User: The target is a bacterial universal stress protein: MSDIKKILVPVDFSANSDKLIDYAASYAAKFSASLSLLNVIEKPMAYDGFGSAKFEEEMKAVMEGKMGTFMDEYQDKCDIREAKVVIGDTVDTILESAKDYDMIIIGTHGYRGLEKILMGSVAERVVKNSPCPVLVYNPYK

The starting design is a 64-residue minibinder: DPPLRIITRLIDLAYVAVRGKTVYLEKRKPADKDMRLAIEIVERHAREFAEKEGFKFIVKDLPN

A model of the two together, with the target as the first chain:
Amino acid sequence: MSDIKKILVPVDFSANSDKLIDYAASYAAKFSASLSLLNVIEKPMAYDGFGSAKFEEEMKAVMEGKMGTFMDEYQDKCDIREAKVVIGDTVDTILESAKDYDMIIIGTHGYRGLEKILMGSVAERVVKNSPCPVLVYNPYK
Amino acid sequence: DPPLRIITRLIDLAYVAVRGKTVYLEKRKPADKDMRLAIEIVERHAREFAEKEGFKFIVKDLPN
């Protein structure tokens, strides 16, 4: 059995992110593993006049501030070694990052409205293509 | 009917899409101040884009 030492936890700062982190911290403690938090800011599709560097800069500043607050709340509760905010495609960014980790713990929740019609679940796509084990956490059970 | 194209999304909180000459923003109520700021950034940029292109801009509030 391979040691689980580094766990990637994608966070989206939705209403369920606290439950996901609490679960991931409990799991990591059982294996003396560390957590690395990842937030992905979806890069806008290049369309004339949208998806500018200004949009990305403004969004990154907000999300880095949110991540900092999140770290202040959880730093004393578990071993968090990294917390990163990255701009990119959500699934591709998670899968590329996963190469450096022993496991992903990812929340599942379906999108509603327009996005659900056009796109599948992030968790489903990560599970299908992950280079490492994926633990899917459902906060609504 | 022209296809609907998603331009950007903010988690499950907001989506910006384009169909023909209409920009759509669908957004949910944010849980906190930081996520409210994030949605406001998305909305401002989507509105500015629609105005620059001469497109309609439609906002829909989604249930949480």
């Amino acid at each position: 059995m391979s040691d689980i030492k580094k766990i990637l936890v994608p966070v989206d700062f939705s209403a369920n992110s606290d439950k996901l982190i609490d679960y991931a911290a409990s799991y990591a403690a059982k294996f003396s593993a560390s957590l690395s938090l990842l937030n992905v800011i979806e890069k806008p599709m290049a369309y004339d006049g949208f998806g500018s560097a200004k949009f990305e800069e403004e969004m990154k500043a907000v999300m880095e501030g949110k991540m900092g607050t999140f770290m202040d709340e959880y730093q004393d509760k578990c071993d968090i070694r990294e917390a990163k905010v990255v701009i990119g495609d959500t699934v591709d960014t998670i899968l590329e990052s996963a190469k450096d980790y022993d496991m992903i713990i990812i929340g599942t929740h379906g999108y509603r409205g327009l996005e659900k019609i056009l796109m599948g679940s992030v968790a489903e796509r990560v599970v299908k293509n992950s280079p490492c084990p994926v633990l899917v956490y459902n906060p609504y059970k | 009917d022209p296809p609907l194209r998603i331009i950007t999304r903010l988690i499950d909180l907001a989506y910006v899409a384009v169909r023909g000459k209409t920009v759509y923003l669908e957004k949910r109520k944010p849980a906190d101040k930081d996520m409210r700021l994030a949605i406001e950034i998305v909305e401002r940029h989507a509105r500015e884009f629609a105005e620059k292109e001469g497109f309609k801009f439609i906002v829909k509030d989604l249930p949480n």

Where do they meet?

Advisor: The binder's first strand runs alongside target P44 and M45, with a backbone hydrogen bond from binder I7 to M45. Its helix lies across a largely hydrophobic stretch of the target, including F50, F55, M59, V62 and M63, bordered by the charged E58 and K66. All structures and binding outcomes here come from computational prediction, and none is measured.

User: Each round builds on the best design so far and is compared with it. What does I41V/F49N do in the binder's helix?

Advisor: Predicted affinity is about the same, so neither replacement is kept. The shorter valine retains target F55, E58 and M59 but loses V62. Asparagine gives up the phenylalanine's contacts with target D48 and F50, and hydrogen-bonds to Y47. The binder also repositions, losing the backbone bond at its I7 while its L10 reaches target F50, so gains may offset losses.

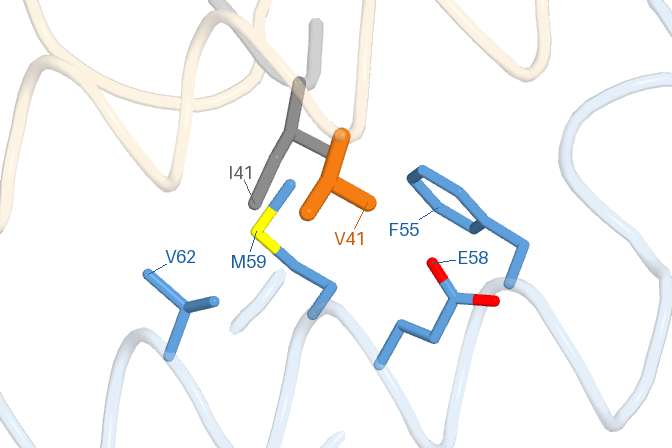
I41V beside target F55, E58, M59 and V62, with the old side chain gray, the new one orange and target residues blue. Dashes in these pictures mark polar contacts in a single prediction; the text goes by what most predictions agree on, which may be fewer bonds.

User: What about D34E/M35E, near the start of the helix?

Advisor: The pair is predicted to be harmless, with no gain worth keeping. Binder position 34 touches target K66 either way. Position 35 trades hydrophobic contact with target F13 and M63 for a salt bridge to K66, apparently an even exchange.

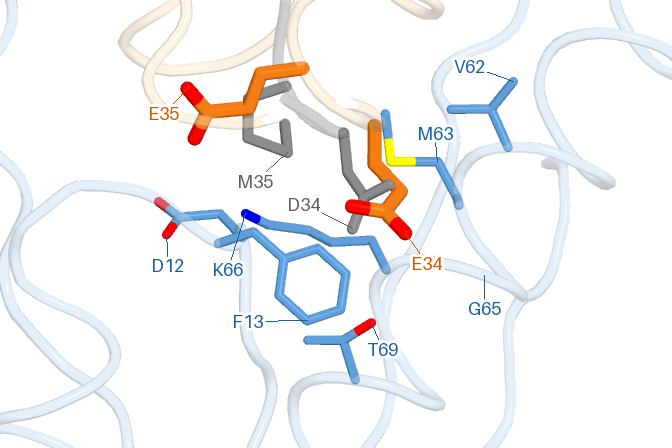
D34E/M35E with target F13, M63 and K66.

User: And M35R/F49R?

Advisor: This design is predicted to bind far more weakly and is dropped. It cannot be placed reliably on the target, so its contacts are unknown. Putting charges where methionine met target F13 and M63, and phenylalanine met Y47 and F50, plausibly disrupts hydrophobic packing, but either replacement could be responsible.

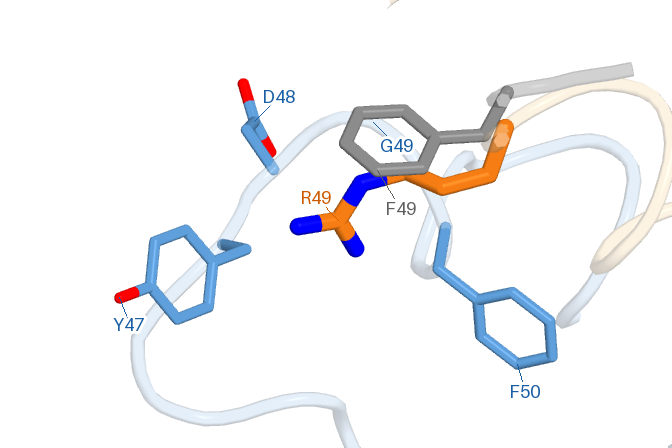
F49R with target Y47, D48, G49 and F50.

User: How does R28G/A38I fare?

Advisor: Predicted affinity hardly moves, and the starting design stays. Glycine removes a positive loop charge near target R112, which now forms a salt bridge with binder D12. In the helix, isoleucine extends alanine's contact with target M59 to V62 and M63, but binder I41 loses V62, so the packing may simply be redistributed.

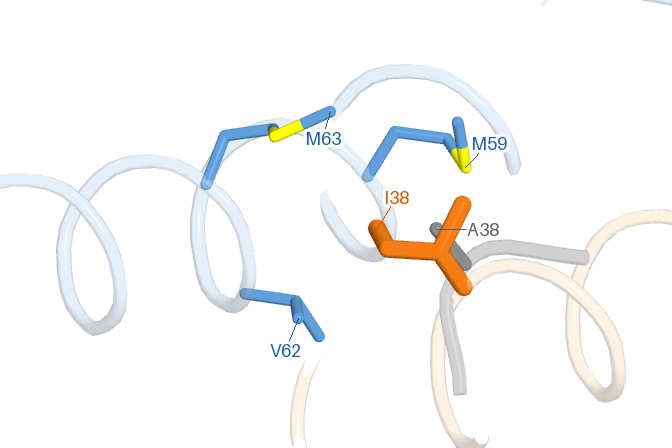
A38I with target M59, V62 and M63.

User: What happens with L10A/F49Y?

Advisor: These are predicted to be harmless but no improvement, and are left behind. In the first strand, leucine only grazes target M59 and M63, whereas alanine meets F55. Tyrosine holds on to target F50 while losing Y47 and D48. That outer contact seems to have some latitude.

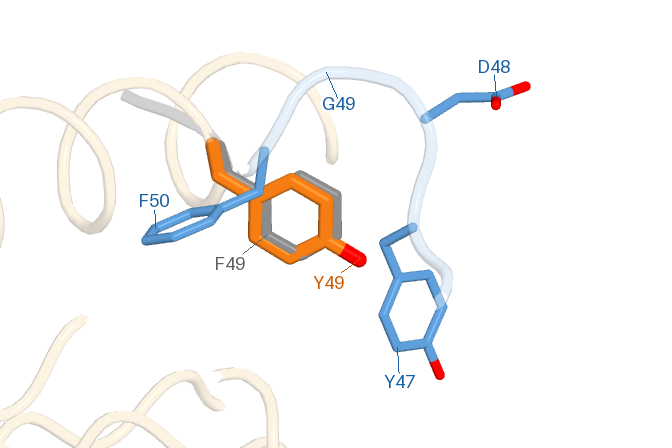
F49Y with target Y47, D48, G49 and F50.

User: What about T8F/I11M, in the first strand and the loop after it?

Advisor: The design is predicted to bind more tightly and becomes the best design so far. Threonine touches target P44 and F50; phenylalanine keeps both and adds F55. Methionine touches target D12, as isoleucine does. Binder L4, I6 and R9 lose contacts with target L114, L118 and M119, respectively. An aromatic ring filling space among the target's own rings is a plausible source of the gain, though the replacements are not tested separately.

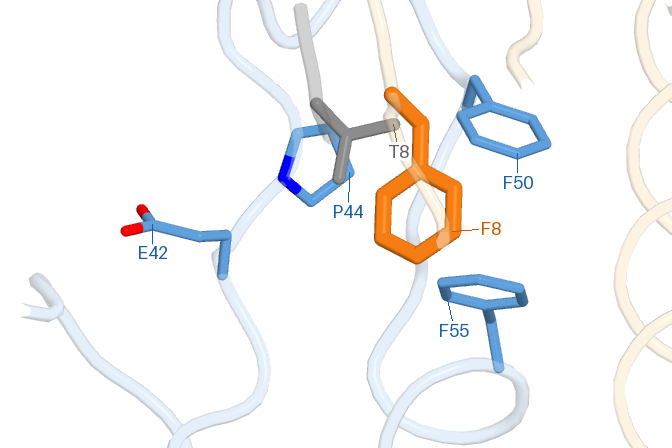
T8F with target P44, F50 and F55.

User: With T8F/I11M in place, what does R9Q/A38F do?

Advisor: Predicted affinity is lower, so the pair is rejected. Glutamine reaches target L114, where the strand's arginine has no lasting contact. Phenylalanine presses against target M59, V62 and M63, which alanine now only brushes, while binder M35 loses M63. Since isoleucine is tolerated at position 38, the bigger ring may crowd its neighbours, but R9Q could also contribute.

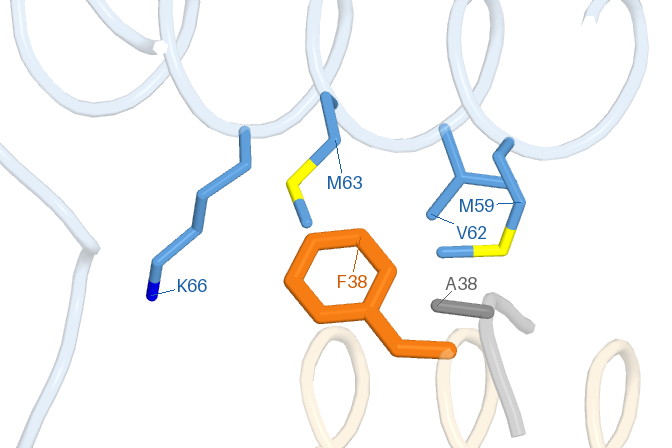
A38F with target M59, V62, M63 and K66.

User: And I7L/K52R?

Advisor: Predicted affinity is essentially unchanged, and neither is adopted. Leucine preserves the backbone bond to target M45 and the contact with F50, adding some packing against M45. In the helix, arginine hydrogen-bonds to the backbone of target G49, where lysine has no regular partner. Such an exposed bond may gain little over bonding to water.

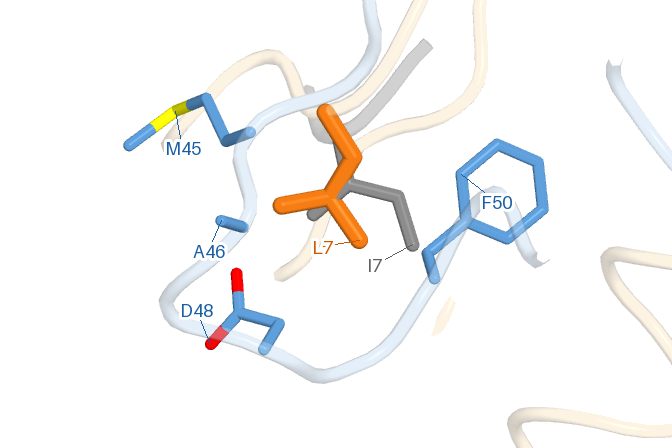
I7L with target M45, A46, D48 and F50.

User: How about I7Y/F49Y?

Advisor: Both together are predicted to be harmless, and the best design so far stands. Y7 keeps target M45 and F50 and adds Y47, while Y49 meets target D48, G49 and F50 just as phenylalanine does. The bond to M45 uses backbone atoms, which may be why position 7 accepts different side chains.

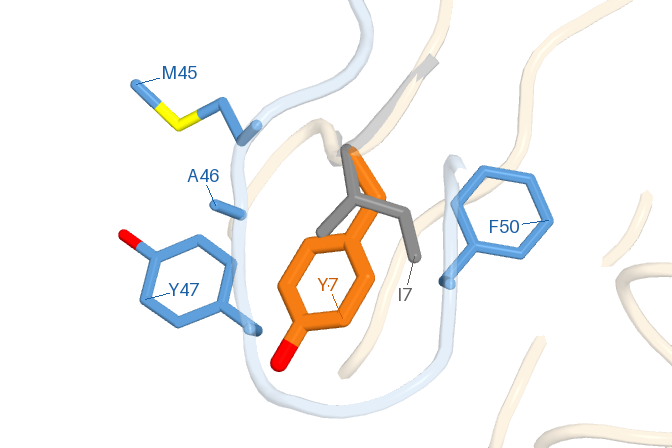
I7Y with target M45, Y47 and F50.

User: What comes of L10N/I41R?

Advisor: The pair is predicted to be very harmful and is discarded, with no dependable binding arrangement emerging. Binder I41 normally nestles among target F55, E58, M59 and V62, and L10 lies near M59 and M63. Burying a charge or a polar amide there is probably costly, even with E58 nearby, though the effects cannot be separated.

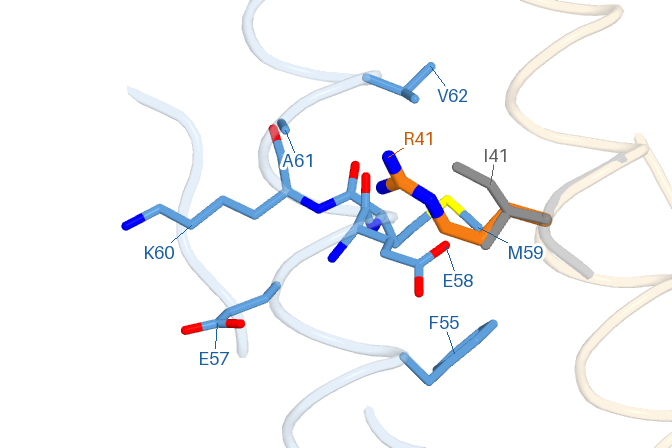
I41R laid onto the earlier design's pose, with target F55, E58, M59 and V62.

User: What does L37I do in the helix?

Advisor: It leaves predicted affinity about level and is not retained. Leucine rests against target V62, while isoleucine, branched closer to the backbone, only skims it. Close packing from this position seems dispensable.

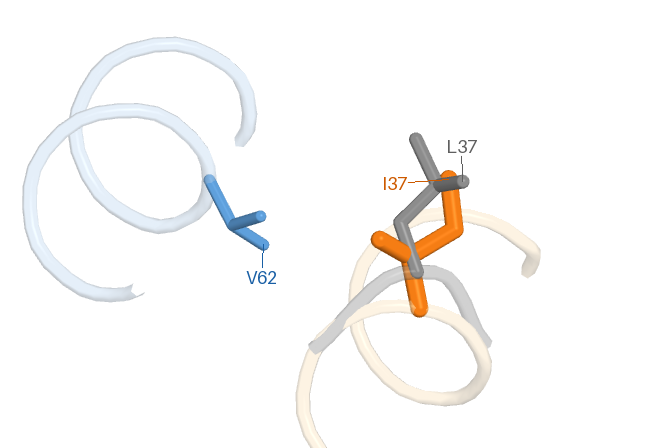
L37I with target V62.

User: And I41M?

Advisor: The binder is predicted to bind more weakly, so isoleucine stays. Methionine keeps target F55, E58 and M59, but V62 loses contact with both binder 41 and L37, even as binder F8 and L10 gain M59. The earlier I41V/F49N design also gives up the contact from 41 to V62 without a predicted penalty, so that loss alone is an incomplete explanation. A long, flexible chain may fit here less well than a compact, branched one.

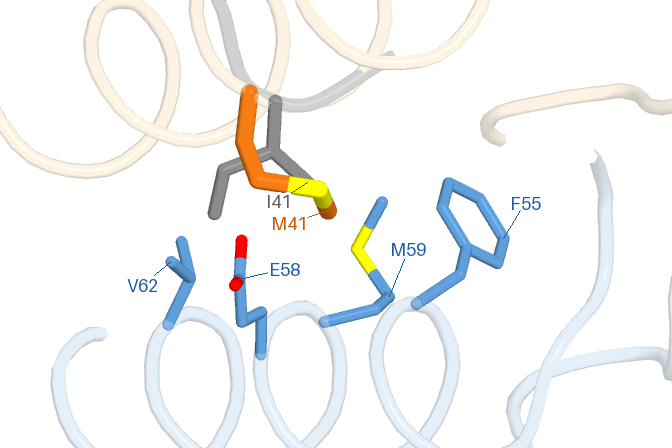
I41M with target F55, E58, M59 and V62.

User: What about Y15H, in the second strand?

Advisor: It is predicted to be harmless and is not taken forward. Neither ring makes a persistent contact with the target in this comparison, so there seems little to gain or lose.

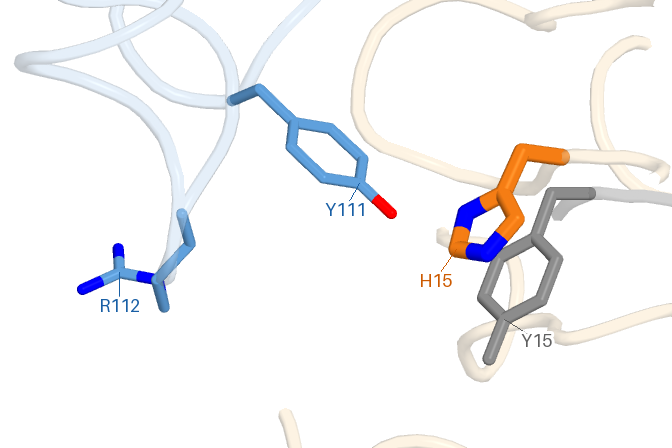
Y15H with target Y111 and R112.

User: How do the loop replacements D12G/D32S fare?

Advisor: Predicted affinity is much the same, so both aspartates remain. Binder D12 touches target Y111, whereas glycine only grazes residues such as target S14 and E115. Serine turns the salt bridge with target K66 into a hydrogen bond, suggesting that a charge is optional there. Other contacts are exchanged too, with binder L4 and I6 regaining target L114 and L118 and binder H45 losing K54.

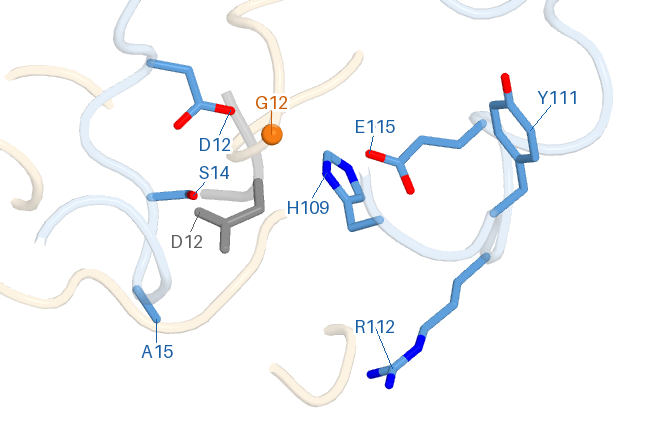
D12G with target D12, S14, Y111, R112 and E115.

User: What happens with D34Y?

Advisor: Predicted affinity is higher, and this becomes the best design so far. Aspartate touches only target K66, while tyrosine spreads over V62, G65, K66 and T69. Glycine has no side chain, so G65 likely leaves a shallow surface on the target helix where a flat ring can lie, flanked by valine and the lysine's hydrocarbon stem. Glutamate here, tried alongside M35E, reaches only K66, which fits the idea that broader coverage matters.

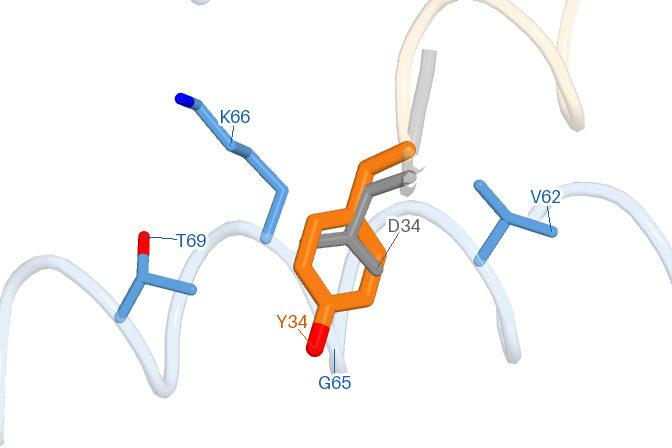
D34Y with target V62, G65, K66 and T69.

User: With D34Y added, what does E40S do?

Advisor: The replacement is predicted to be harmless and is not kept. Neither side chain at this helix position engages the target. Binder V42 picks up target M59, with no evident benefit.

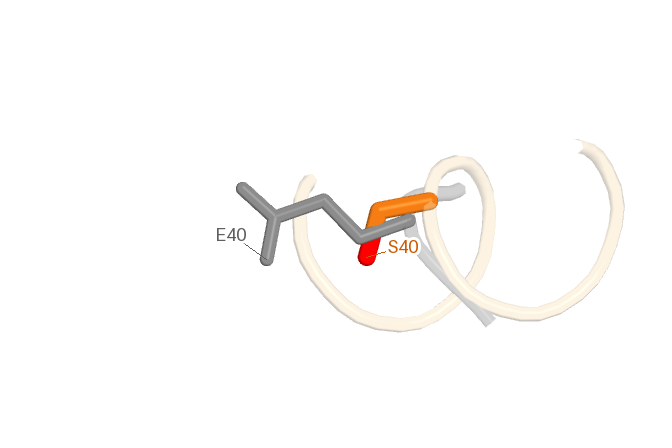
E40S, with no target residue close enough to be drawn.

User: And H45K/A46L, further along the helix?

Advisor: This pair is predicted to be harmful and is set aside. Histidine contacts target F50, K54 and F55 and hydrogen-bonds to E58. Lysine keeps the phenylalanines and forms a salt bridge with E58, but loses K54. Leucine makes fuller contact with target F50 than alanine does. Histidine's ring may suit this aromatic surface better, or leucine may crowd it; the contacts do not settle which.

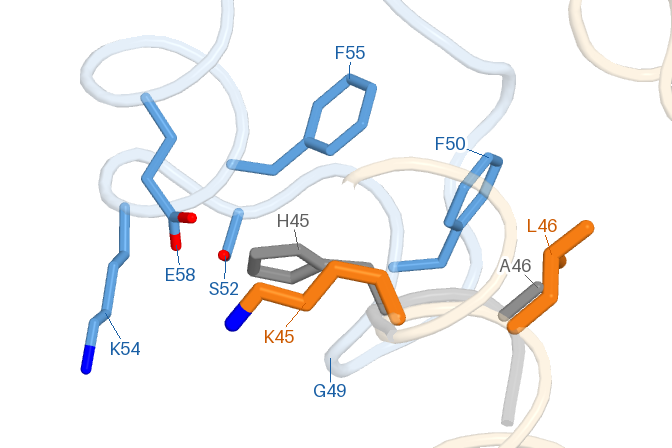
H45K/A46L with target F50, K54, F55 and E58.

User: What about Y15E?

Advisor: Predicted affinity stays about where it is, and tyrosine is retained. In this design it touches target L114, a contact that glutamate loses. Together with Y15H, this suggests that binder position 15 contributes little.

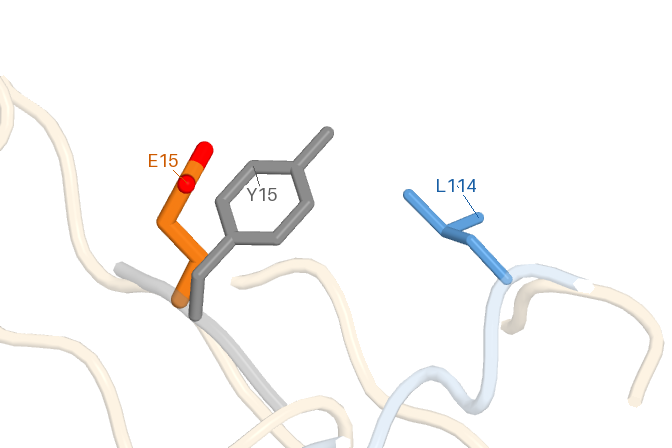
Y15E with target L114.

User: How does V16K fare, in the same strand?

Advisor: The design is predicted to bind much more weakly and is rejected. Valine only brushes target F50, and lysine finds no stable partner on the target. Yet the binder moves, its I7 and F8 both lose target F50, and its M11 loses target D12. The damage therefore looks indirect: valine may support the strands' packing in a way that a long, charged side chain cannot.

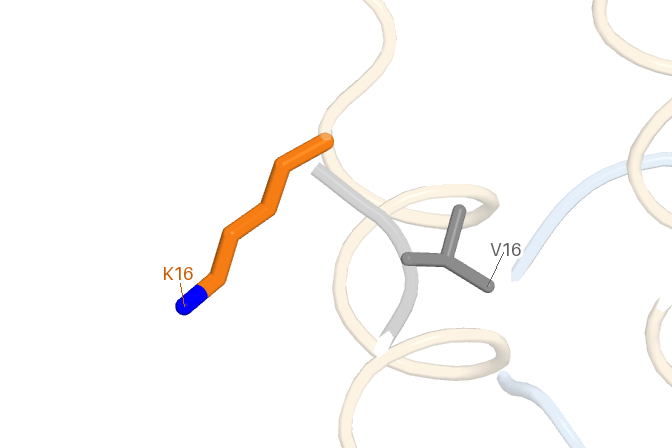
V16K with the old binder laid onto the new pose and no target residue close enough to be drawn.

User: Which design is best overall?

Advisor: The one carrying T8F/I11M/D34Y, whose predicted affinity is far higher than the starting design's and whose interface is modelled with confidence.

Its sequence is: DPPLRIIFRLMDLAYVAVRGKTVYLEKRKPADKYMRLAIEIVERHAREFAEKEGFKFIVKDLPN

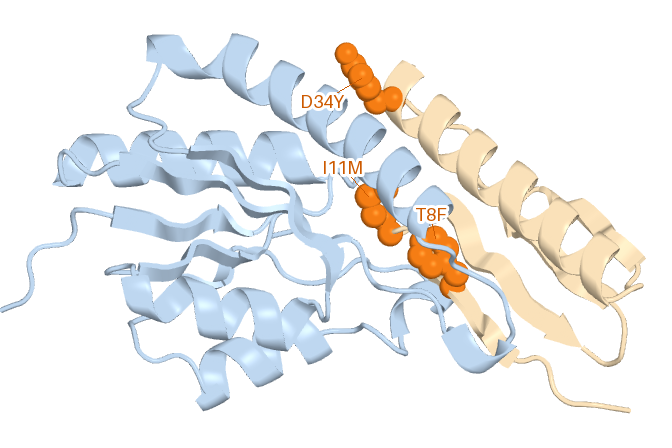
The final complex, with the target pale blue, the binder pale orange and the side chains at T8F, I11M and D34Y as orange spheres.

User: So what does this target want from a binder?

Advisor: The predictions favor hydrophobic coverage of target F50, F55, M59 and V62. In the binder's first strand, that means an aromatic F8, favored in combination with M11, beside a position 7 that bonds to the target backbone and accepts several hydrophobic side chains. In the helix, they favor a branched I41 at the centre and Y34 lying over target G65. Binder H45 with a small A46 is preferred by target F50 and E58, and V16 appears to give support from behind. Binder positions 15, 37 and 40 tolerate the replacements tried, and added salt bridges bring no clear predicted gain.

The predictions argue against lysine at binder position 16 and methionine at 41. With less certainty, because the replacements come in pairs, they also disfavor a bulky ring at 38, arginine at 35, 41 or 49, and asparagine at 10.